The target is a zinc/iron-chelating domain-containing protein from Desulfosarcina. Its site combines a largely helical hydrophobic surface, the N-terminal segment and loops rich in charged residues. All structures and binding outcomes here are computed predictions, and none is measured in an assay.

Target sequence: MNPLYQRPYFFDAGIRFQCKRCGACCTGAPGIVRVNEREVAGMAAYLGMSDSGVVDAYLSPRENGYRVREAPDGRCLFFESGCRIYPVRPLQCRTFPFWFANLRSEARWEAVRRECPGIGAGRRYTRTDILDILQQGMRLFTKASSVG

The first parent sequence, a 74-residue minibinder: QKYIDLEEDLNPEDFGFSPKREEVYYMIAEIKDMAQLAGLKVTKEEFKKLVELLKSGDMDGLWSYFDKLYKRQQ

Computed backbone of the complex, before any changes:
């Protein structure tokens, strides 16, 4: 078993969360939203565009995949009155707010809670749910060249 | 064992990584945050190896090595 499951945390009783689609976190922290090739394909299919069309319109190349481009004011280009790609949003967006950066201390979590109205609402994510999401999120940092 | 201070800014070049590779900064930050959540203490060489495992995409190796380091502290 992953040793993360073997110690106590401030979130042992679980955390309630429901995305309110308010856009407060859509630029992501530390300021980039990462997108791999499979996610590009999913976005393209959803938007009725070619893969290259999605890249040209919304993304910038990176060493390992892409990042979502931002409007001059820092807004994610997919966000207007809501996220245009919500059903196919990147893993980074789907795992928010359950990131190591947010959960490594109660003080960090409180800062996120103040900015995200969805925390405290909706269904309860158990301790195990949260730890599973953290572990799955590590794949954000691997090279996109590997399928499995 | 001389453990690194995880509260400090950790620079890629201190671990033998190129400072020009943006992705390395994010990988270092993620390993740092994971270690802090777990209460894991690491030497410079142990931290470098965790980052290398993440960078290579060897997730089974990463979790196995993390478990080894964690158990040594118990």
């Amino acid at each position: 078993m992953n040793p993360l499951y073997q110690r106590p945390y401030f979130f042992d009783a679980g955390i309630r969360f429901q995305c309110k689609r308010c856009g407060a976190c859509c630029t992501g922290a530390p300021g980039i939203v990462r997108v791999n090739e499979r996610e590009v394909a999913g976005m393209a299919a959803y938007l009725g565009m070619s893969d290259s069309g999605v890249v040209d319109a919304y993304l910038s190349p990176r060493e390992n995949g892409y990042r979502v481009r931002e409007a001059p004011d820092g807004r994610c280009l997919f966000f207007e009155s809501g996220c245009r790609i919500y059903p196919v949003r990147p893993l980074q967006c789907r795992t928010f707010p359950f990131w190591f950066a947010n959960l490594r201390s109660e003080a960090r979590w409180e800062a996120v809670r103040r900015e995200c109205p969805g925390i405290g609402a909706g269904r309860r994510y158990t301790r195990t749910d949260i730890l599973d999401i953290l572990q799955q999120g590590m794949r954000l940092f691997t090279k996109a060249s590997s399928v499995g | 064992q001389k453990y690194i201070d995880l509260e400090e800014d950790l620079n890629p070049e201190d671990f033998g990584f190129s400072p020009k590779r943006e992705e390395v900064y994010y990988m270092i930050a993620e390993i740092k945050d994971m270690a802090q959540l777990a209460g894991l203490k690491v030497t410079k060489e142990e931290f470098k190896k965790l980052v290398e495992l993440l960078k290579s995409g060897d997730m089974d190796g990463l979790w196995s090595y993390f478990d080894k380091l964690y158990k040594r502290q118990q």

The binder's first helix runs from the target's Arg34 and Arg62, across Phe141 and Phe100, to Arg104 and Arg7. Its second and third helices touch target Met138, and the third also meets the target's N-terminus.

Phenylalanine in place of Trp63, in the binder's third helix, leaves predicted binding essentially unchanged. The smaller ring keeps target Asn2, Gln135 and Met138 but loses Leu4, suggesting that either aromatic can serve. The parent sequence keeps tryptophan.

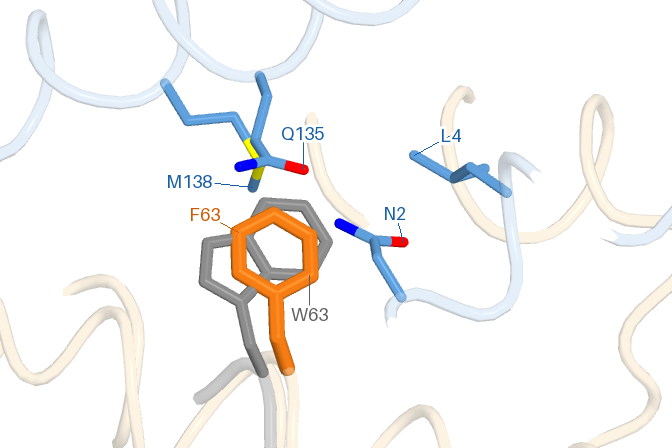
Phenylalanine (orange) in place of Trp63 (gray), with target Asn2, Leu4, Gln135 and Met138 (blue). Only one of the repeated predictions is pictured each time, with dashes for its possible hydrogen bonds; the discussion ignores those that don't recur across predictions.

Aspartate in place of Leu37, in the first helix, is expected to reduce affinity sharply. Leucine nestles among target Leu4, Tyr9, Phe100 and Arg104, with a backbone hydrogen bond to Arg7. The variant cannot be placed reliably, probably because burying a carboxylate here is costly.

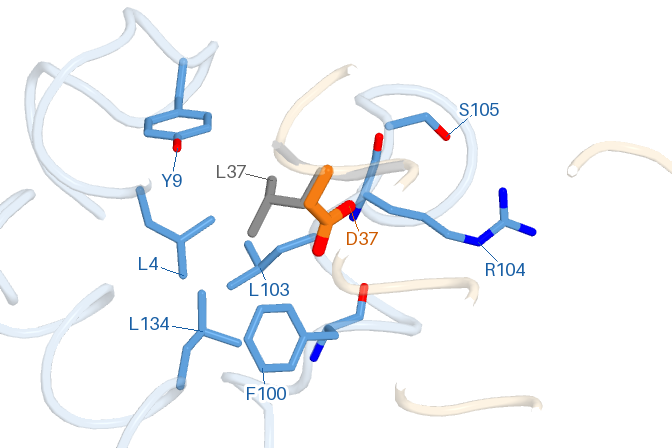
Aspartate in place of Leu37, overlaid on the parent pose near target Leu4, Tyr9, Phe100 and Arg104.

With isoleucine in place of Glu30, midway along the first helix, predicted binding is reduced. Glutamate lies against target Phe100, Met138 and Phe141, while isoleucine misses Phe100. Despite the hydrophobic surroundings, a side chain branched near the backbone may fit less well.

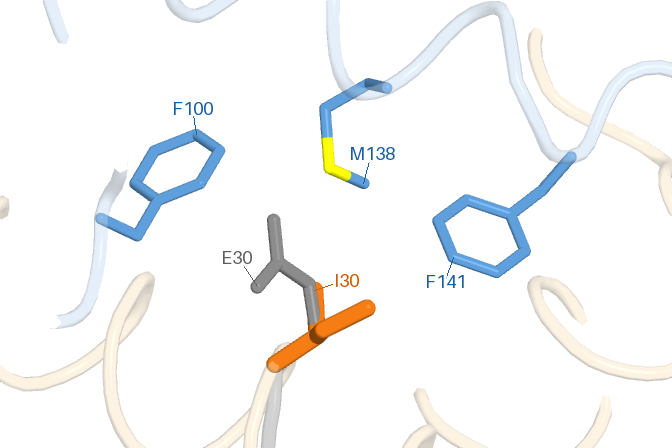
Isoleucine in place of Glu30, with target Phe100, Met138 and Phe141.

Predicted binding is greatly reduced by aspartate in place of Glu22, at the start of the first helix. Glutamate forms a salt bridge with target Arg62, and the variant has no dependable pose. Shorter reach may matter, though the contacts hardly explain so large an effect.

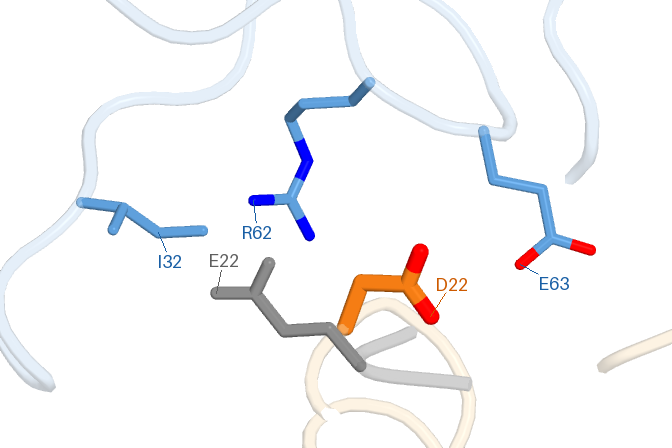
Aspartate in place of Glu22, overlaid on the parent pose near target Ile32, Arg62 and Glu63.

Arginine in place of Glu30, together with tyrosine in place of Ala38, strongly reduces predicted binding. Arginine keeps glutamate's packing and adds a hydrogen bond to the backbone of target Gly137, while tyrosine adds packing against target Leu4 and Arg7. However, binder Leu37, Leu54 and Phe66 each lose a hydrophobic contact. The added bulk may unsettle the interface, but neither mutation can be blamed alone.

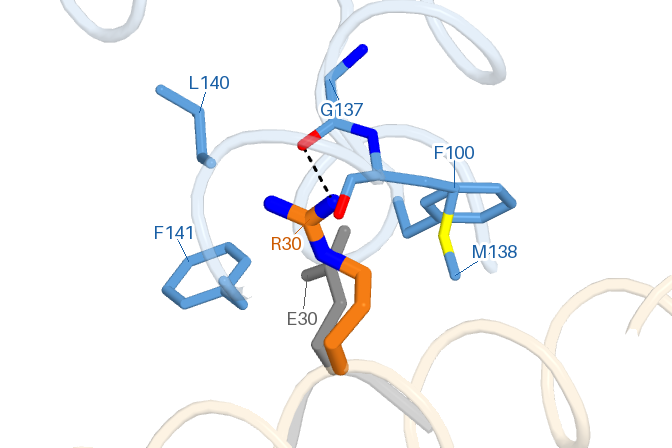
Arginine in place of Glu30, with target Phe100, Gly137, Met138 and Phe141.

A variant with isoleucine in place of Met34 and tyrosine in place of Met59 is expected to have much lower affinity. The methionines, in the first and third helices, touch target Phe100 and the Met138–Thr142 pair, respectively. No convincing complex emerges, so flexibility may matter at either position or both.

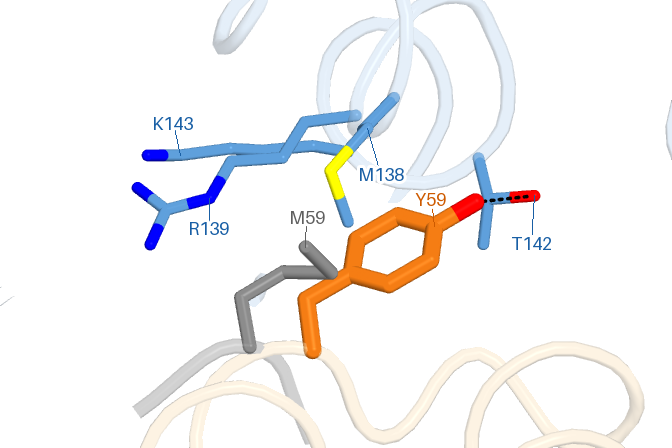
Tyrosine in place of Met59, with target Met138, Arg139, Thr142 and Lys143.

Lysine in place of Leu37 severely reduces predicted binding. Leucine's packing around target Tyr9 and Phe100 gives way to an uncertain pose. Since both charges fare badly, this pocket appears to need a nonpolar occupant.

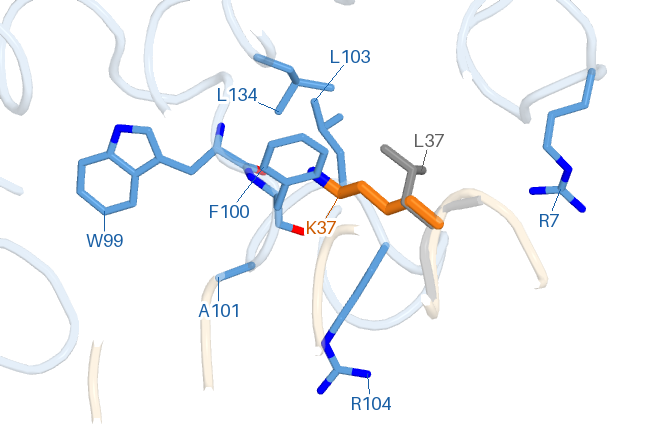
Lysine in place of Leu37, overlaid on the parent pose near target Arg7, Phe100, Leu103 and Arg104.

With methionine in place of Glu23, early in the first helix, predicted binding is about the same. Salt bridges to target Arg34 and Arg62 are exchanged for packing against Glu63, Asn64 and Phe141 and a backbone hydrogen bond to Glu63. The trade seems even, and the mutation is not kept.

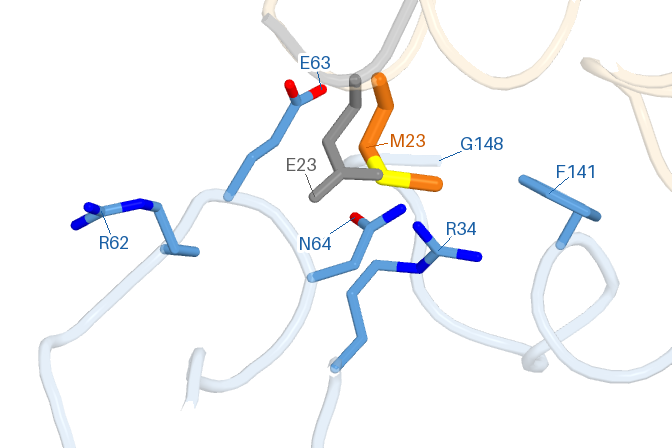
Methionine in place of Glu23, with target Arg34, Arg62, Glu63, Asn64 and Phe141.

Glutamate in place of Tyr26, in the first helix, improves predicted binding. Tyrosine rests on target Ile32 and Phe141, whereas glutamate forms salt bridges with both Arg34 and Arg62. Binder Glu22 loses its bridge to target Arg62, and binder Glu23 trades target Arg34 for a hydrogen bond to the Asn64 backbone. Position 26 may simply be better placed to pair with these arginines. This variant becomes the parent sequence.

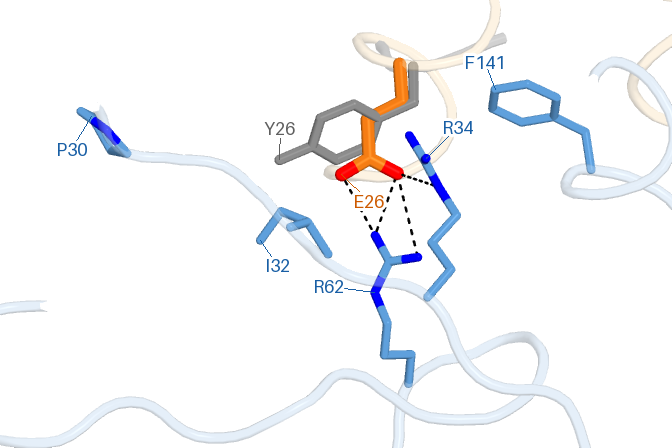
Glutamate in place of Tyr26, with target Ile32, Arg34, Arg62 and Phe141.

Valine in place of Glu30 is expected to reduce affinity greatly. In the new parent sequence, glutamate touches target Met138 and Phe141, but the variant finds no reliable placement. Valine branches like isoleucine and is shorter, which suggests that reach matters.

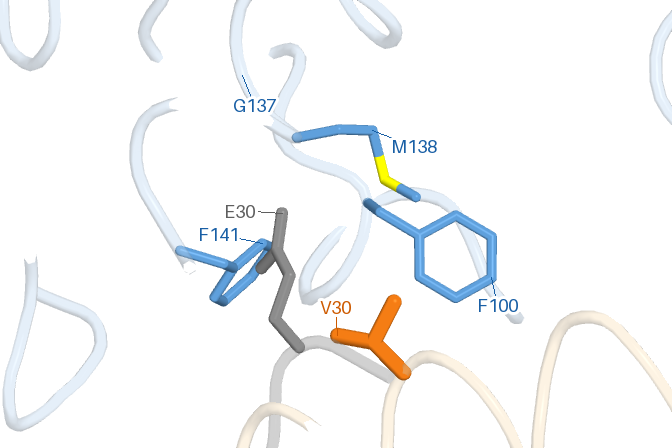
Valine in place of Glu30, with target Phe100, Met138 and Phe141.

Predicted binding falls steeply with glutamate in place of Ala38, at the end of the first helix. Alanine makes a backbone hydrogen bond to target Arg7, and the variant's pose is unresolved. Even with that arginine nearby, a charge may be unwelcome beside target Pro3 and Leu4.

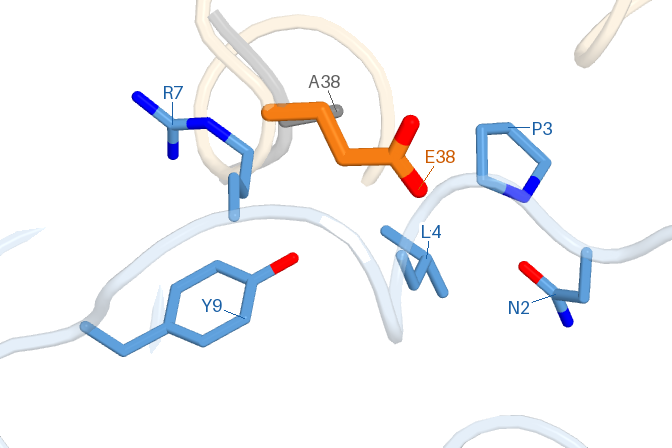
Glutamate in place of Ala38, overlaid on the parent pose near target Pro3, Leu4, Arg7 and Tyr9.

Lysine in place of Glu26 reduces predicted binding. It touches target Ile32 and cannot make glutamate's salt bridges with Arg34 and Arg62. Binder Glu22 and Glu23 recover their earlier bridges, apparently without making up the loss.

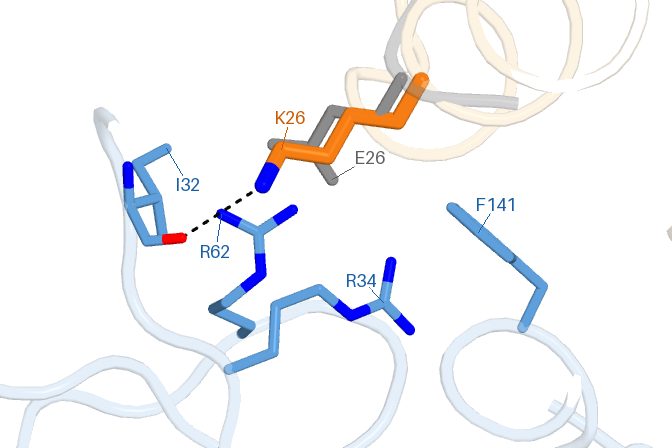
Lysine in place of Glu26, with target Ile32, Arg34 and Arg62.

With leucine in place of Glu26, predicted binding is heavily reduced. The carboxylate that pairs with target Arg34 and Arg62 is gone, and no trustworthy pose remains. The contacts do not explain why leucine fares worse than lysine.

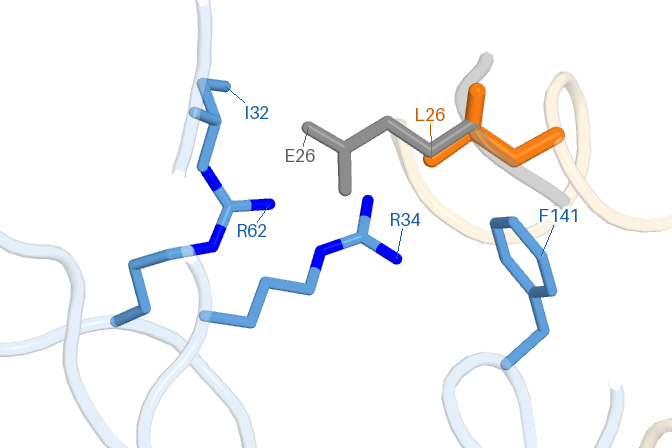
Leucine in place of Glu26, with target Ile32, Arg34, Arg62 and Phe141.

Arginine in place of Glu30, now on its own, is expected to reduce affinity. It retains target Met138 and Phe141, adding Phe100 and a hydrogen bond to the Gly137 backbone. Binder Glu23, though, loses its links to target Arg62 and Asn64, so local gains may be outweighed elsewhere.

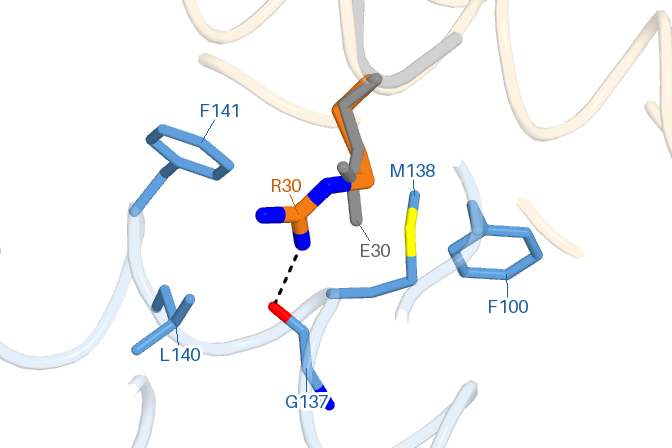
Arginine in place of Glu30, beside target Phe100, Gly137, Met138 and Phe141.

Glutamate in place of Arg21, combined with threonine in place of Gln36, is expected to enhance affinity. In the loop before the first helix, arginine's salt bridge to target Glu63 is lost, and glutamate only grazes that residue. Within the helix, threonine sits against target Arg104 as glutamine does. These contacts do not account for the gain, and neither mutation is tested alone. Both enter the parent sequence.

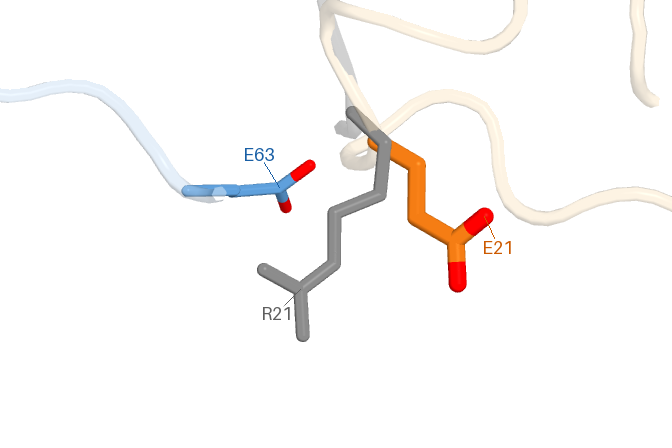
Glutamate in place of Arg21, with target Glu63.

Predicted binding is improved by leucine in place of Ala38. The backbone hydrogen bond to target Arg7 persists, and the larger side chain reaches Pro3 and Leu4, plausibly covering nonpolar surface that alanine leaves open. Nearby contacts shift: binder Leu37 gains target Leu103, and binder Trp63 exchanges target Met138 for Phe100. The mutation is carried forward.

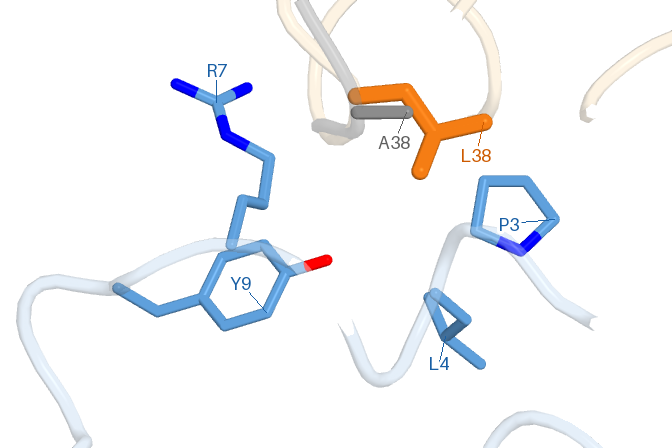
Leucine in place of Ala38, with target Pro3, Leu4, Arg7 and Tyr9.

Phenylalanine in place of Tyr70, in the third helix, makes no clear difference to predicted binding. The ring still meets target Pro3 and Arg7 and adds Gln6, so the hydroxyl seems dispensable. Tyrosine stays.

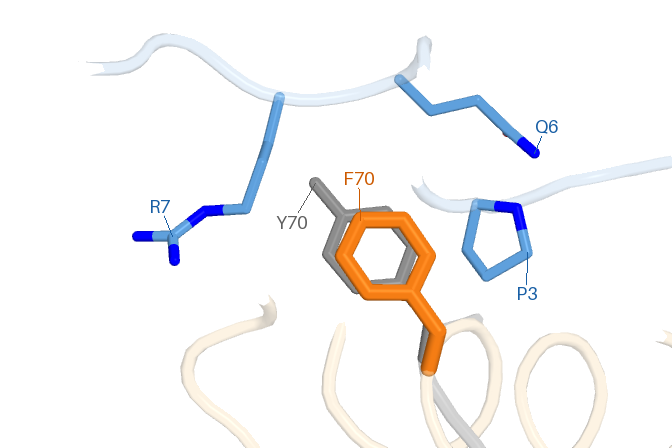
Phenylalanine in place of Tyr70, with target Pro3, Gln6 and Arg7.

The best design carries Glu21, Glu26, Thr36 and Leu38. Its predicted binding is greatly improved over the start, and its interface is modelled with confidence.

Final sequence: QKYIDLEEDLNPEDFGFSPKEEEVYEMIAEIKDMATLLGLKVTKEEFKKLVELLKSGDMDGLWSYFDKLYKRQQ

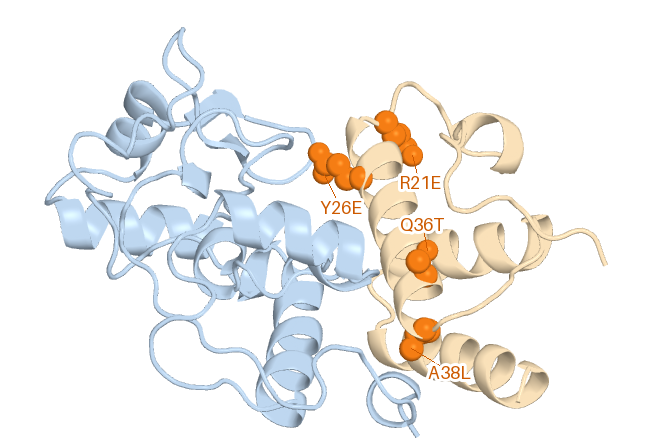
The final complex, with the target pale blue, the binder pale orange and side chains that differ from the start as orange spheres.

The predictions favor a binder whose first helix is acidic at one end and hydrophobic at the other. Glutamate at position 26 pairs with target Arg34 and Arg62, leucine at 37 fills the pocket by target Tyr9 and Phe100, and leucine at 38 covers target Pro3 and Leu4. Between them, binder Asp33 bridges to target Arg104, and binder Glu30, against target Phe141, outperforms every replacement tried. The binder's Glu22 and its Met34 and Met59 pair appear worth keeping, while Glu21 and Thr36 are supported only together. Position 23 tolerates methionine, and 63 and 70 accept phenylalanine. The predictions argue against charge at 37, glutamate at 38, lysine or leucine at 26, aspartate at 22, and isoleucine, valine or arginine at 30.